Researcher: The target is a C_GCAxxG_C_C family probable redox protein from Bacillota.

Target sequence: MSKHLDIAKEERTNGPANCCQAVILAYADEIGLSREQAMKLGSNFGAGMKCGSVCGAITGGLMVTGMLGKDGNEFRKAMKDSHGGFIDCKDLLKASAEKGEDKKTHCDGLIFDAVKLIED

Starting minibinder: NSNIDILMEKLIKKINIVIEVVKKIPPTELMLEKDPKEFIETLKNLREALRKKDIKKIKKYISDALHYAQFYEDEDIKELSNYMIKLHAELR

A model of the two together, with the target as the first chain:
């Protein structure tokens, strides 16, 4: 089990991180951010940039891949393709709700998929 | 510890207010029909954990409550979120 996934799981189970913050925190050491910096950076990206737009796990992943020098277009496309062709929090939530999925479980799944995908 | 006790007391008071606020707020397009009921249930669980000073449950229910709170723009809910974040930081 990866240490990145362990960090994200702990933050979503017992910590205060939103979807974006959790992805950033999972990689904070490798991208040179303190916990405080990571929390501040991701603070406005929960709930799809607070307006149901791009999923926080995707925006957080784009920030991390940028800092790591990885291809953000590849990351975004892989997330989109594995999640029904959606990238917006609003659309992802509606698709999840139609399956009867728990909302927290849905959001956590996106976070964990993003973290795994960044690892390659 | 006196800062922690103050935050816990403020949080309990704000939880009582927010429970009533959530009952009155019409759901937005970002909310599931069951979200308000689940948020209220989580807040009740957090309130009980605070009364018992059960640190592990406080951390868990803060995490759950912040998940629901992020989808609201109400000022009382924003203030609740700020208190939850501050308390969690003190409990780390």
């Amino acid at each position: 089990m990866s240490k990145h996934l362990d960090i994200a799981k702990e933050e979503r189970t017992n910590g205060p991180a939103n979807c974006c913050q959790a992805v950033i925190l999972a990689y904070a050491d490798e991208i040179g951010l303190s916990r405080e910096q990571a929390m501040k950076l991701g603070s406005n990206f929960g709930a799809g940039m607070k307006c149901g737009s791009v999923c926080g796990a995707i925006t957080g992943g784009l920030m991390v891949t940028g800092m790591l020098g990885k291809d953000g277009n590849e990351f975004r496309k892989a997330m989109k393709d594995s999640h029904g062709g959606f990238i917006d929090c609003k659309d992802l939530l509606k698709a999840s709700a139609e399956k009867g999925e728990d909302k927290k479980t849905h959001c956590d799944g996106l976070i964990f998929d993003a973290v795994k995908l960044i690892e390659d | 510890n006196s800062n922690i006790d103050i935050l816990m007391e403020k949080l309990i008071k704000k939880i009582n207010i927010v429970i009533e606020v959530v009952k009155k707020i019409p759901p937005t397009e970002l909310m599931l029909e069951k979200d308000p009921k689940e948020f209220i249930e989580t807040l009740k669980n957090l309130r009980e954990a605070l009364r018992k000073k059960d640190i592990k449950k406080i951390k868990k229910y803060i995490s759950d409550a912040l998940h629901y709170a992020q989808f609201y723009e109400d000022e009382d809910i924003k203030e609740l979120s700020n208190y939850m974040i501050k308390l969690h930081a003190e409990l780390r």

Modeller: Every structure and binding change here is a computed prediction, not a measurement.

Researcher: What verdict would you give the binder mutation K34R?

Modeller: Neutral; predicted binding is about flat, so the parent sequence stays. Lys34, in helix 2, only grazes target Asp102, and arginine keeps the charge while grazing target Ala97 instead. Binder Leu30 loses its contacts with target Gly52, Lys90 and Lys103, at no evident cost in this mutant.

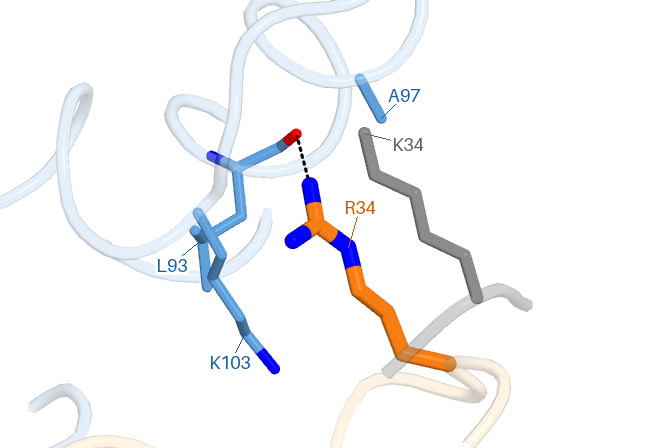
K34R near target Leu93, Ala97 and Lys103, with the old binder laid onto the new pose (old side chain gray, new orange, target blue). These views use one predicted model apiece and draw its polar contacts as dashes; a bond that most other predictions lack is treated as absent in the text.

Researcher: Is L30Q+D35L tighter, looser or the same?

Modeller: Much looser, by prediction, with no reliable placement on the target. The parent's loop residue Leu30 rests against target Gly52 and Lys90, and its backbone hydrogen-bonds to target Lys103. Asp35, in helix 2, forms a salt bridge with that same lysine. Making the leucine polar and removing the acid could each hurt.

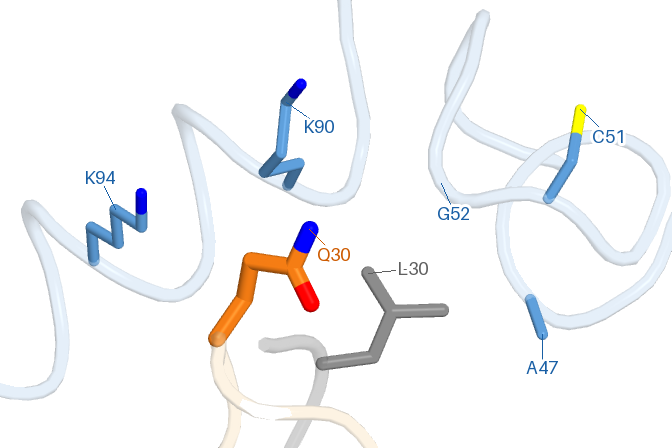
L30Q laid onto the earlier design's pose, with target Ala47, Cys51, Gly52, Lys90 and Lys94.

Researcher: What does L30M+F71K do to the strength of the complex?

Modeller: It is predicted to weaken it greatly, leaving the pose uncertain. Phe71, in binder helix 3, lies against target Ala47, Leu93 and Lys103. Lysine would bring positive charge into that largely nonpolar patch, beside another lysine. Methionine is a milder substitute for Leu30, but their effects can't be separated.

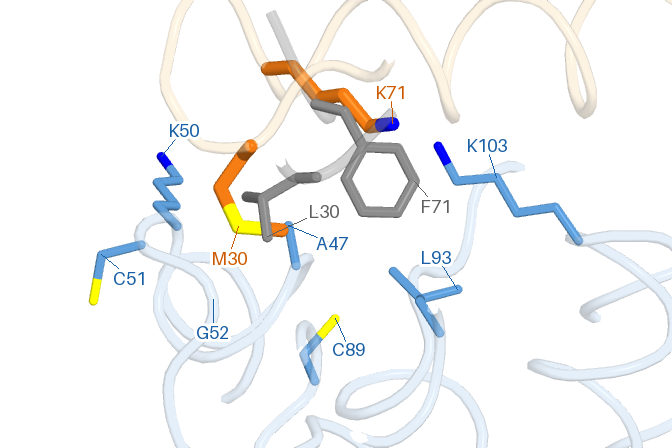
L30M+F71K with target Ala47, Lys50, Cys51, Gly52, Cys89, Leu93 and Lys103.

Researcher: Up, down or flat: how does L30I+K60I affect binding?

Modeller: Down in the prediction, again without a dependable pose. Isoleucine branches closer to the backbone than leucine and may fit poorly against target Gly52 and Lys90. Binder Lys60, in helix 3, only brushes target Thr13 and Asn14, though replacing it could also contribute.

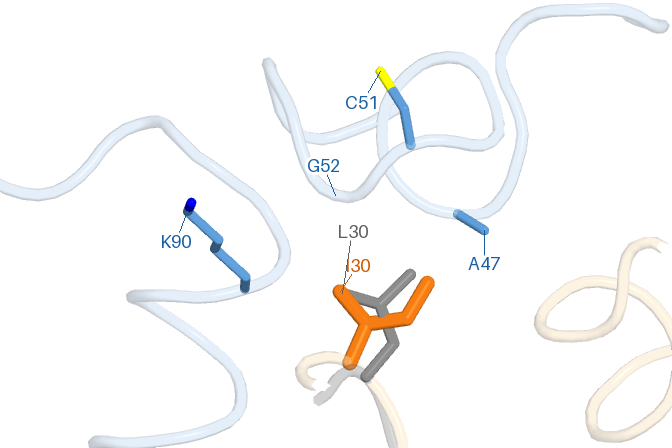
L30I with target Ala47, Cys51, Gly52 and Lys90.

Researcher: Does K78I represent an improvement?

Modeller: Yes, a predicted improvement, and this mutant becomes the parent sequence. Position 78, in helix 4, makes no lasting contact with the target as either lysine or isoleucine, so the contacts don't explain the gain. An effect on the binder's own fold is possible.

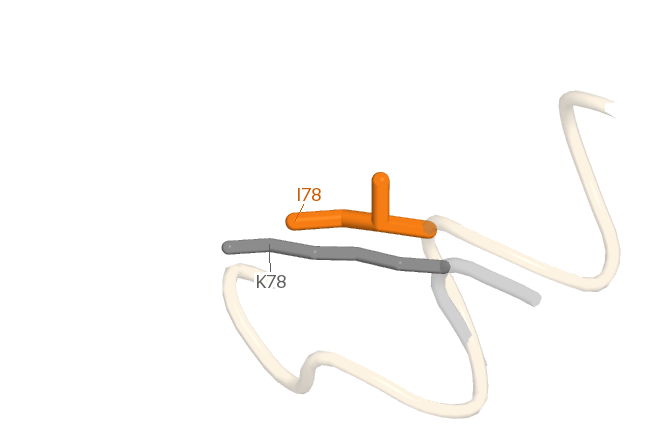
K78I, with no target residue close enough to draw.

Researcher: What is your verdict on L30A+R92N?

Modeller: Strongly unfavourable; predicted binding drops and the binder has no trustworthy placement. Alanine removes most of the side chain that meets target Gly52 and Lys90. The parent's C-terminal Arg92 forms a salt bridge with target Glu11 and lies against target Arg35 despite their like charges. Asparagine would relieve that repulsion but give up the bridge. Either mutation could be responsible.

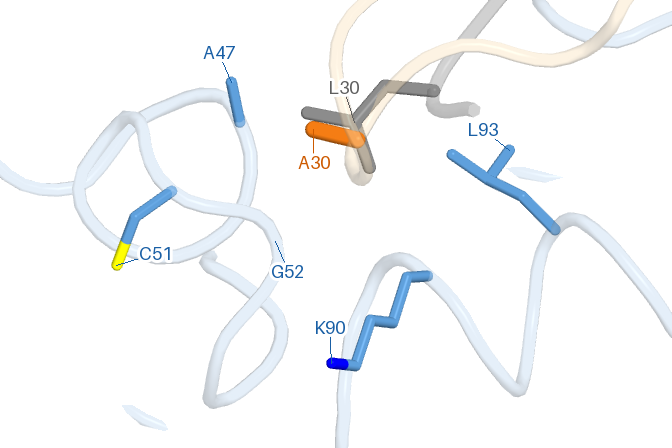
L30A with target Ala47, Cys51, Gly52, Lys90 and Leu93.

Researcher: Tighter, looser or the same for K60H?

Modeller: Tighter, as modelled, and it joins K78I in the parent sequence. Where lysine only skims target Thr13 and Asn14, histidine hydrogen-bonds to the Thr13 backbone. Binder Asp64 also gains a salt bridge with target Lys104. The shorter, more rigid side chain may hold a polar group more steadily against the target's main chain.

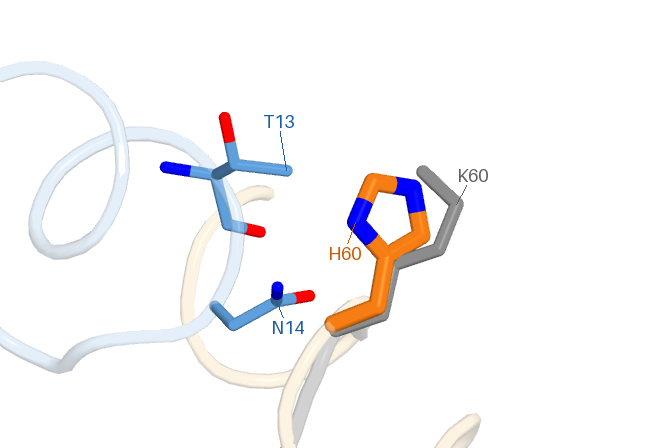
K60H with target Thr13 and Asn14.

Researcher: How does Y72R change the strength of the complex?

Modeller: It weakens the predicted complex, so Tyr72 stays. This loop residue hydrogen-bonds through its backbone to target Lys50. Arginine makes no persistent contact, and binder Gln70 loses its own backbone bond to Lys50. Since those are main-chain bonds, tyrosine may help by shaping the loop, or the added positive charge may be unwelcome near the lysine.

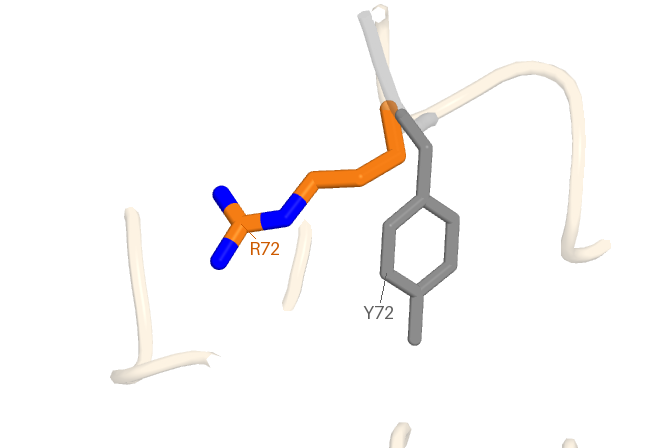
Y72R, with no target residue near enough to show.

Researcher: Does S63Q send binding up, down or leave it flat?

Modeller: Down, the prediction says. Ser63, in helix 3, hydrogen-bonds to the backbone of target Arg12 and Gly15 and touches Asn14. Glutamine reaches further, bonding to target Arg12 and the backbone of Glu11, Gly15 and Ala17. Yet binder Asp64 loses its bridge to target Lys104, and binder His67 leaves target Lys103. The larger side chain probably shifts the helix, so extra hydrogen bonds need not mean a better fit.

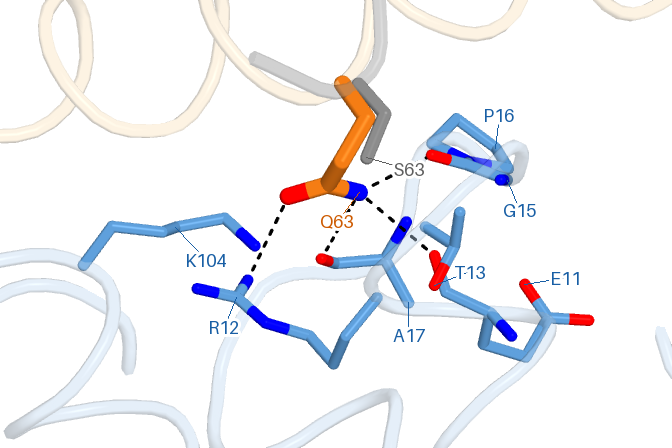
S63Q with target Glu11, Arg12, Thr13, Gly15, Pro16, Ala17 and Lys104.

Researcher: Is E73D an improvement?

Modeller: No; predicted binding is neither appreciably better nor worse, and the parent is kept. Glu73, in a binder loop, makes only glancing contact with target Lys50. Aspartate keeps the charge but is shorter and loses that contact, which apparently contributes little.

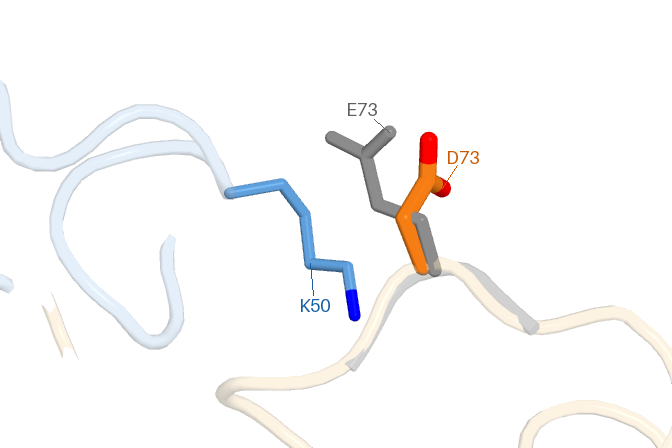
E73D with target Lys50.

Researcher: How would you judge F71D?

Modeller: Unfavourable; computed binding goes down. Aspartate gains a salt bridge with target Lys103 but gives up the ring's packing against that residue and Ala47. Binder Leu30 also loses its hold on target Lys90 and Lys103, while binder Leu32 moves from Lys103 to target Leu93. The ring seems to support a nonpolar cluster that is worth more than the new charge pair.

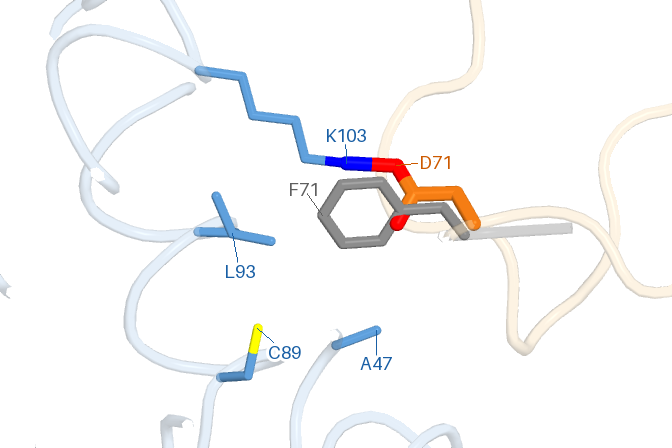
F71D with target Ala47, Cys89, Leu93 and Lys103.

Researcher: Would D35S+H67W bind tighter, looser or the same?

Modeller: Looser, according to the prediction. Serine reduces the salt bridge with target Lys103 to a hydrogen bond. His67, in binder helix 3, hydrogen-bonds to target Arg12 and sits against Lys103, Lys104 and Cys107; tryptophan keeps the packing without the bond. Binder Phe71 shifts from target Lys103 to Leu93, and binder Gln70 loses its bond to target Lys50. The missing charge, the bulkier ring or both could be the cause.

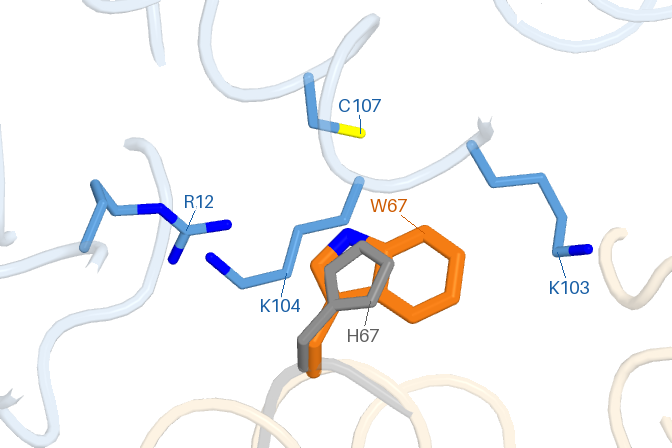
H67W with target Arg12, Lys103, Lys104 and Cys107.

Researcher: What does H67E do to the complex?

Modeller: It weakens it sharply in the model, even though glutamate forms salt bridges with target Arg12 and Lys103. Packing against target Cys107 and Lys103 disappears, and binder Leu30, Leu32 and Asp35 all lose interactions with Lys103. Glutamate may draw that lysine away from its other partners. A site ringed by positive residues doesn't necessarily want an acid.

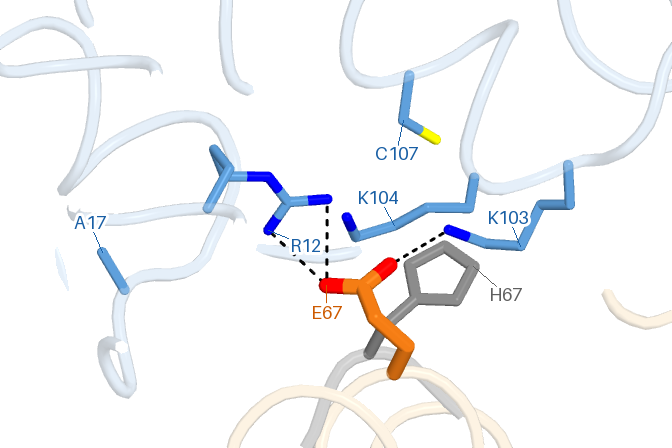
H67E with target Arg12, Ala17, Lys103, Lys104 and Cys107.

Researcher: Does K14Q+H67F improve binding?

Modeller: Yes, it is predicted to, and both mutations enter the parent sequence. Phenylalanine keeps the packing against target Lys103, Lys104 and Cys107 without histidine's bond to Arg12. A nonpolar ring plausibly suits the cysteine and the lysines' hydrocarbon stems. Binder Asp64 and Gln70 lose their links to target Lys104 and Lys50, respectively, while binder Glu38 is no longer near the like-charged target Asp102. Position 14, in helix 1, has no stable target contact before or after, but neither mutation appears alone, so the credit belongs to the pair.

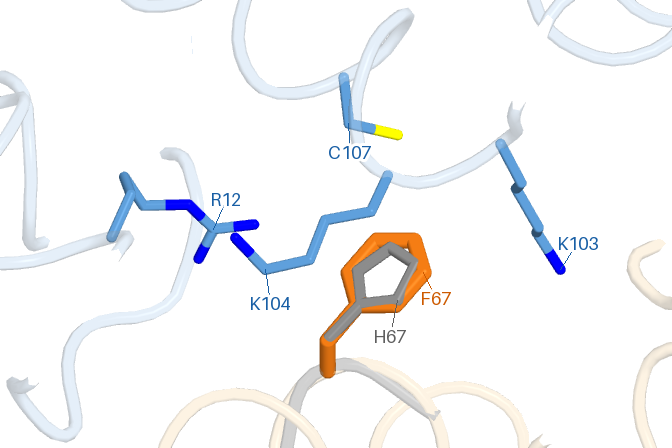
H67F with target Arg12, Lys103, Lys104 and Cys107.

Researcher: Up, down or flat for L30D+H60N?

Modeller: Far down, by prediction. Aspartate at 30 loses leucine's contacts with target Gly52, Lys90 and Lys103, and binder Leu32 also comes off Lys103. Asparagine at 60 preserves the bond to the target's Thr13 backbone, and binder Lys59 gains contact with target Asn14. That points toward the loss of leucine, though this mutant doesn't isolate it.

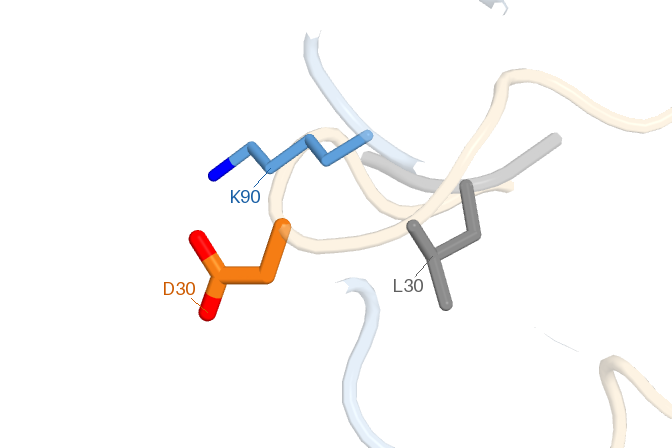
L30D with target Lys90, the old binder laid onto the new pose.

Researcher: Is K34R an improvement on the current parent sequence?

Modeller: No; predicted binding is about the same, so Lys34 stays. Neither lysine nor arginine holds a contact with the target here. Binder Asp64 comes to rest against target Lys104, with no apparent benefit.

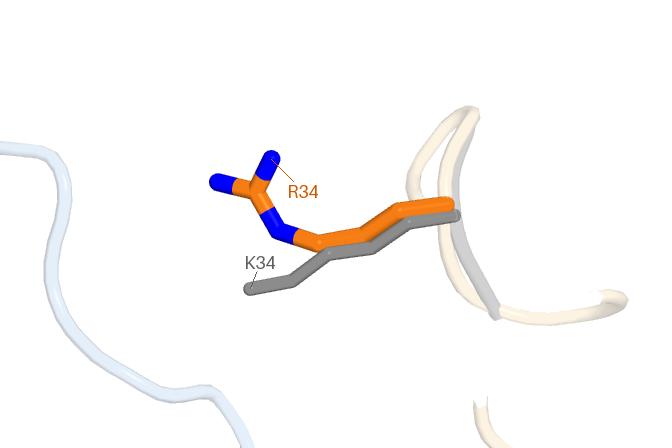
K34R, with no target residue within drawing range.

Researcher: Which design comes out best overall?

Modeller: The one carrying K14Q+K60H+H67F+K78I. It is predicted to bind far better than the starting design, with a confidently modelled interface.

Final sequence: NSNIDILMEKLIKQINIVIEVVKKIPPTELMLEKDPKEFIETLKNLREALRKKDIKKIKHYISDALFYAQFYEDEDIIELSNYMIKLHAELR

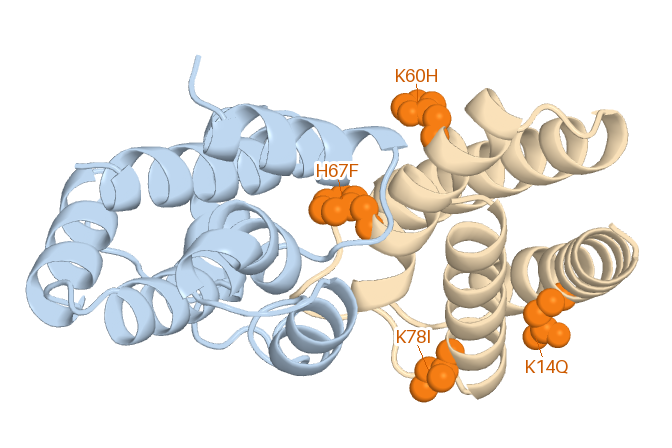
The final complex, with the target pale blue, the binder pale orange and side chains that differ from the start as orange spheres.

Researcher: What does this target want from a binder?

Modeller: The predictions favour surrounding target Lys103 with nonpolar side chains, from binder Leu30, Leu32, Phe67 and Phe71, while Asp35 pairs with its charge. Phe67 also covers target Lys104 and Cys107, and Phe71 covers target Ala47. Leucine looks like the safest choice at 30: every mutant replacing it fares worse, although each carries another mutation.

Along target Arg12 to Pro16, they favour compact polar side chains that reach the backbone, namely Ser63 and His60, with His88 bonding to target Asn14 and Leu66 against target Pro16. Binder Gln70 bonds to the target's Ala47 backbone. Positions 66, 70 and 88 are never varied, so their preferences are unknown. Away from the interface, isoleucine is favoured over lysine at 78.

The predictions argue against acids at 67 or 71, glutamine at 63 and arginine at 72, and show little to gain from conservative swaps at 34 or 73. Above all, they disfavour trading the packing around target Lys103 for new salt bridges.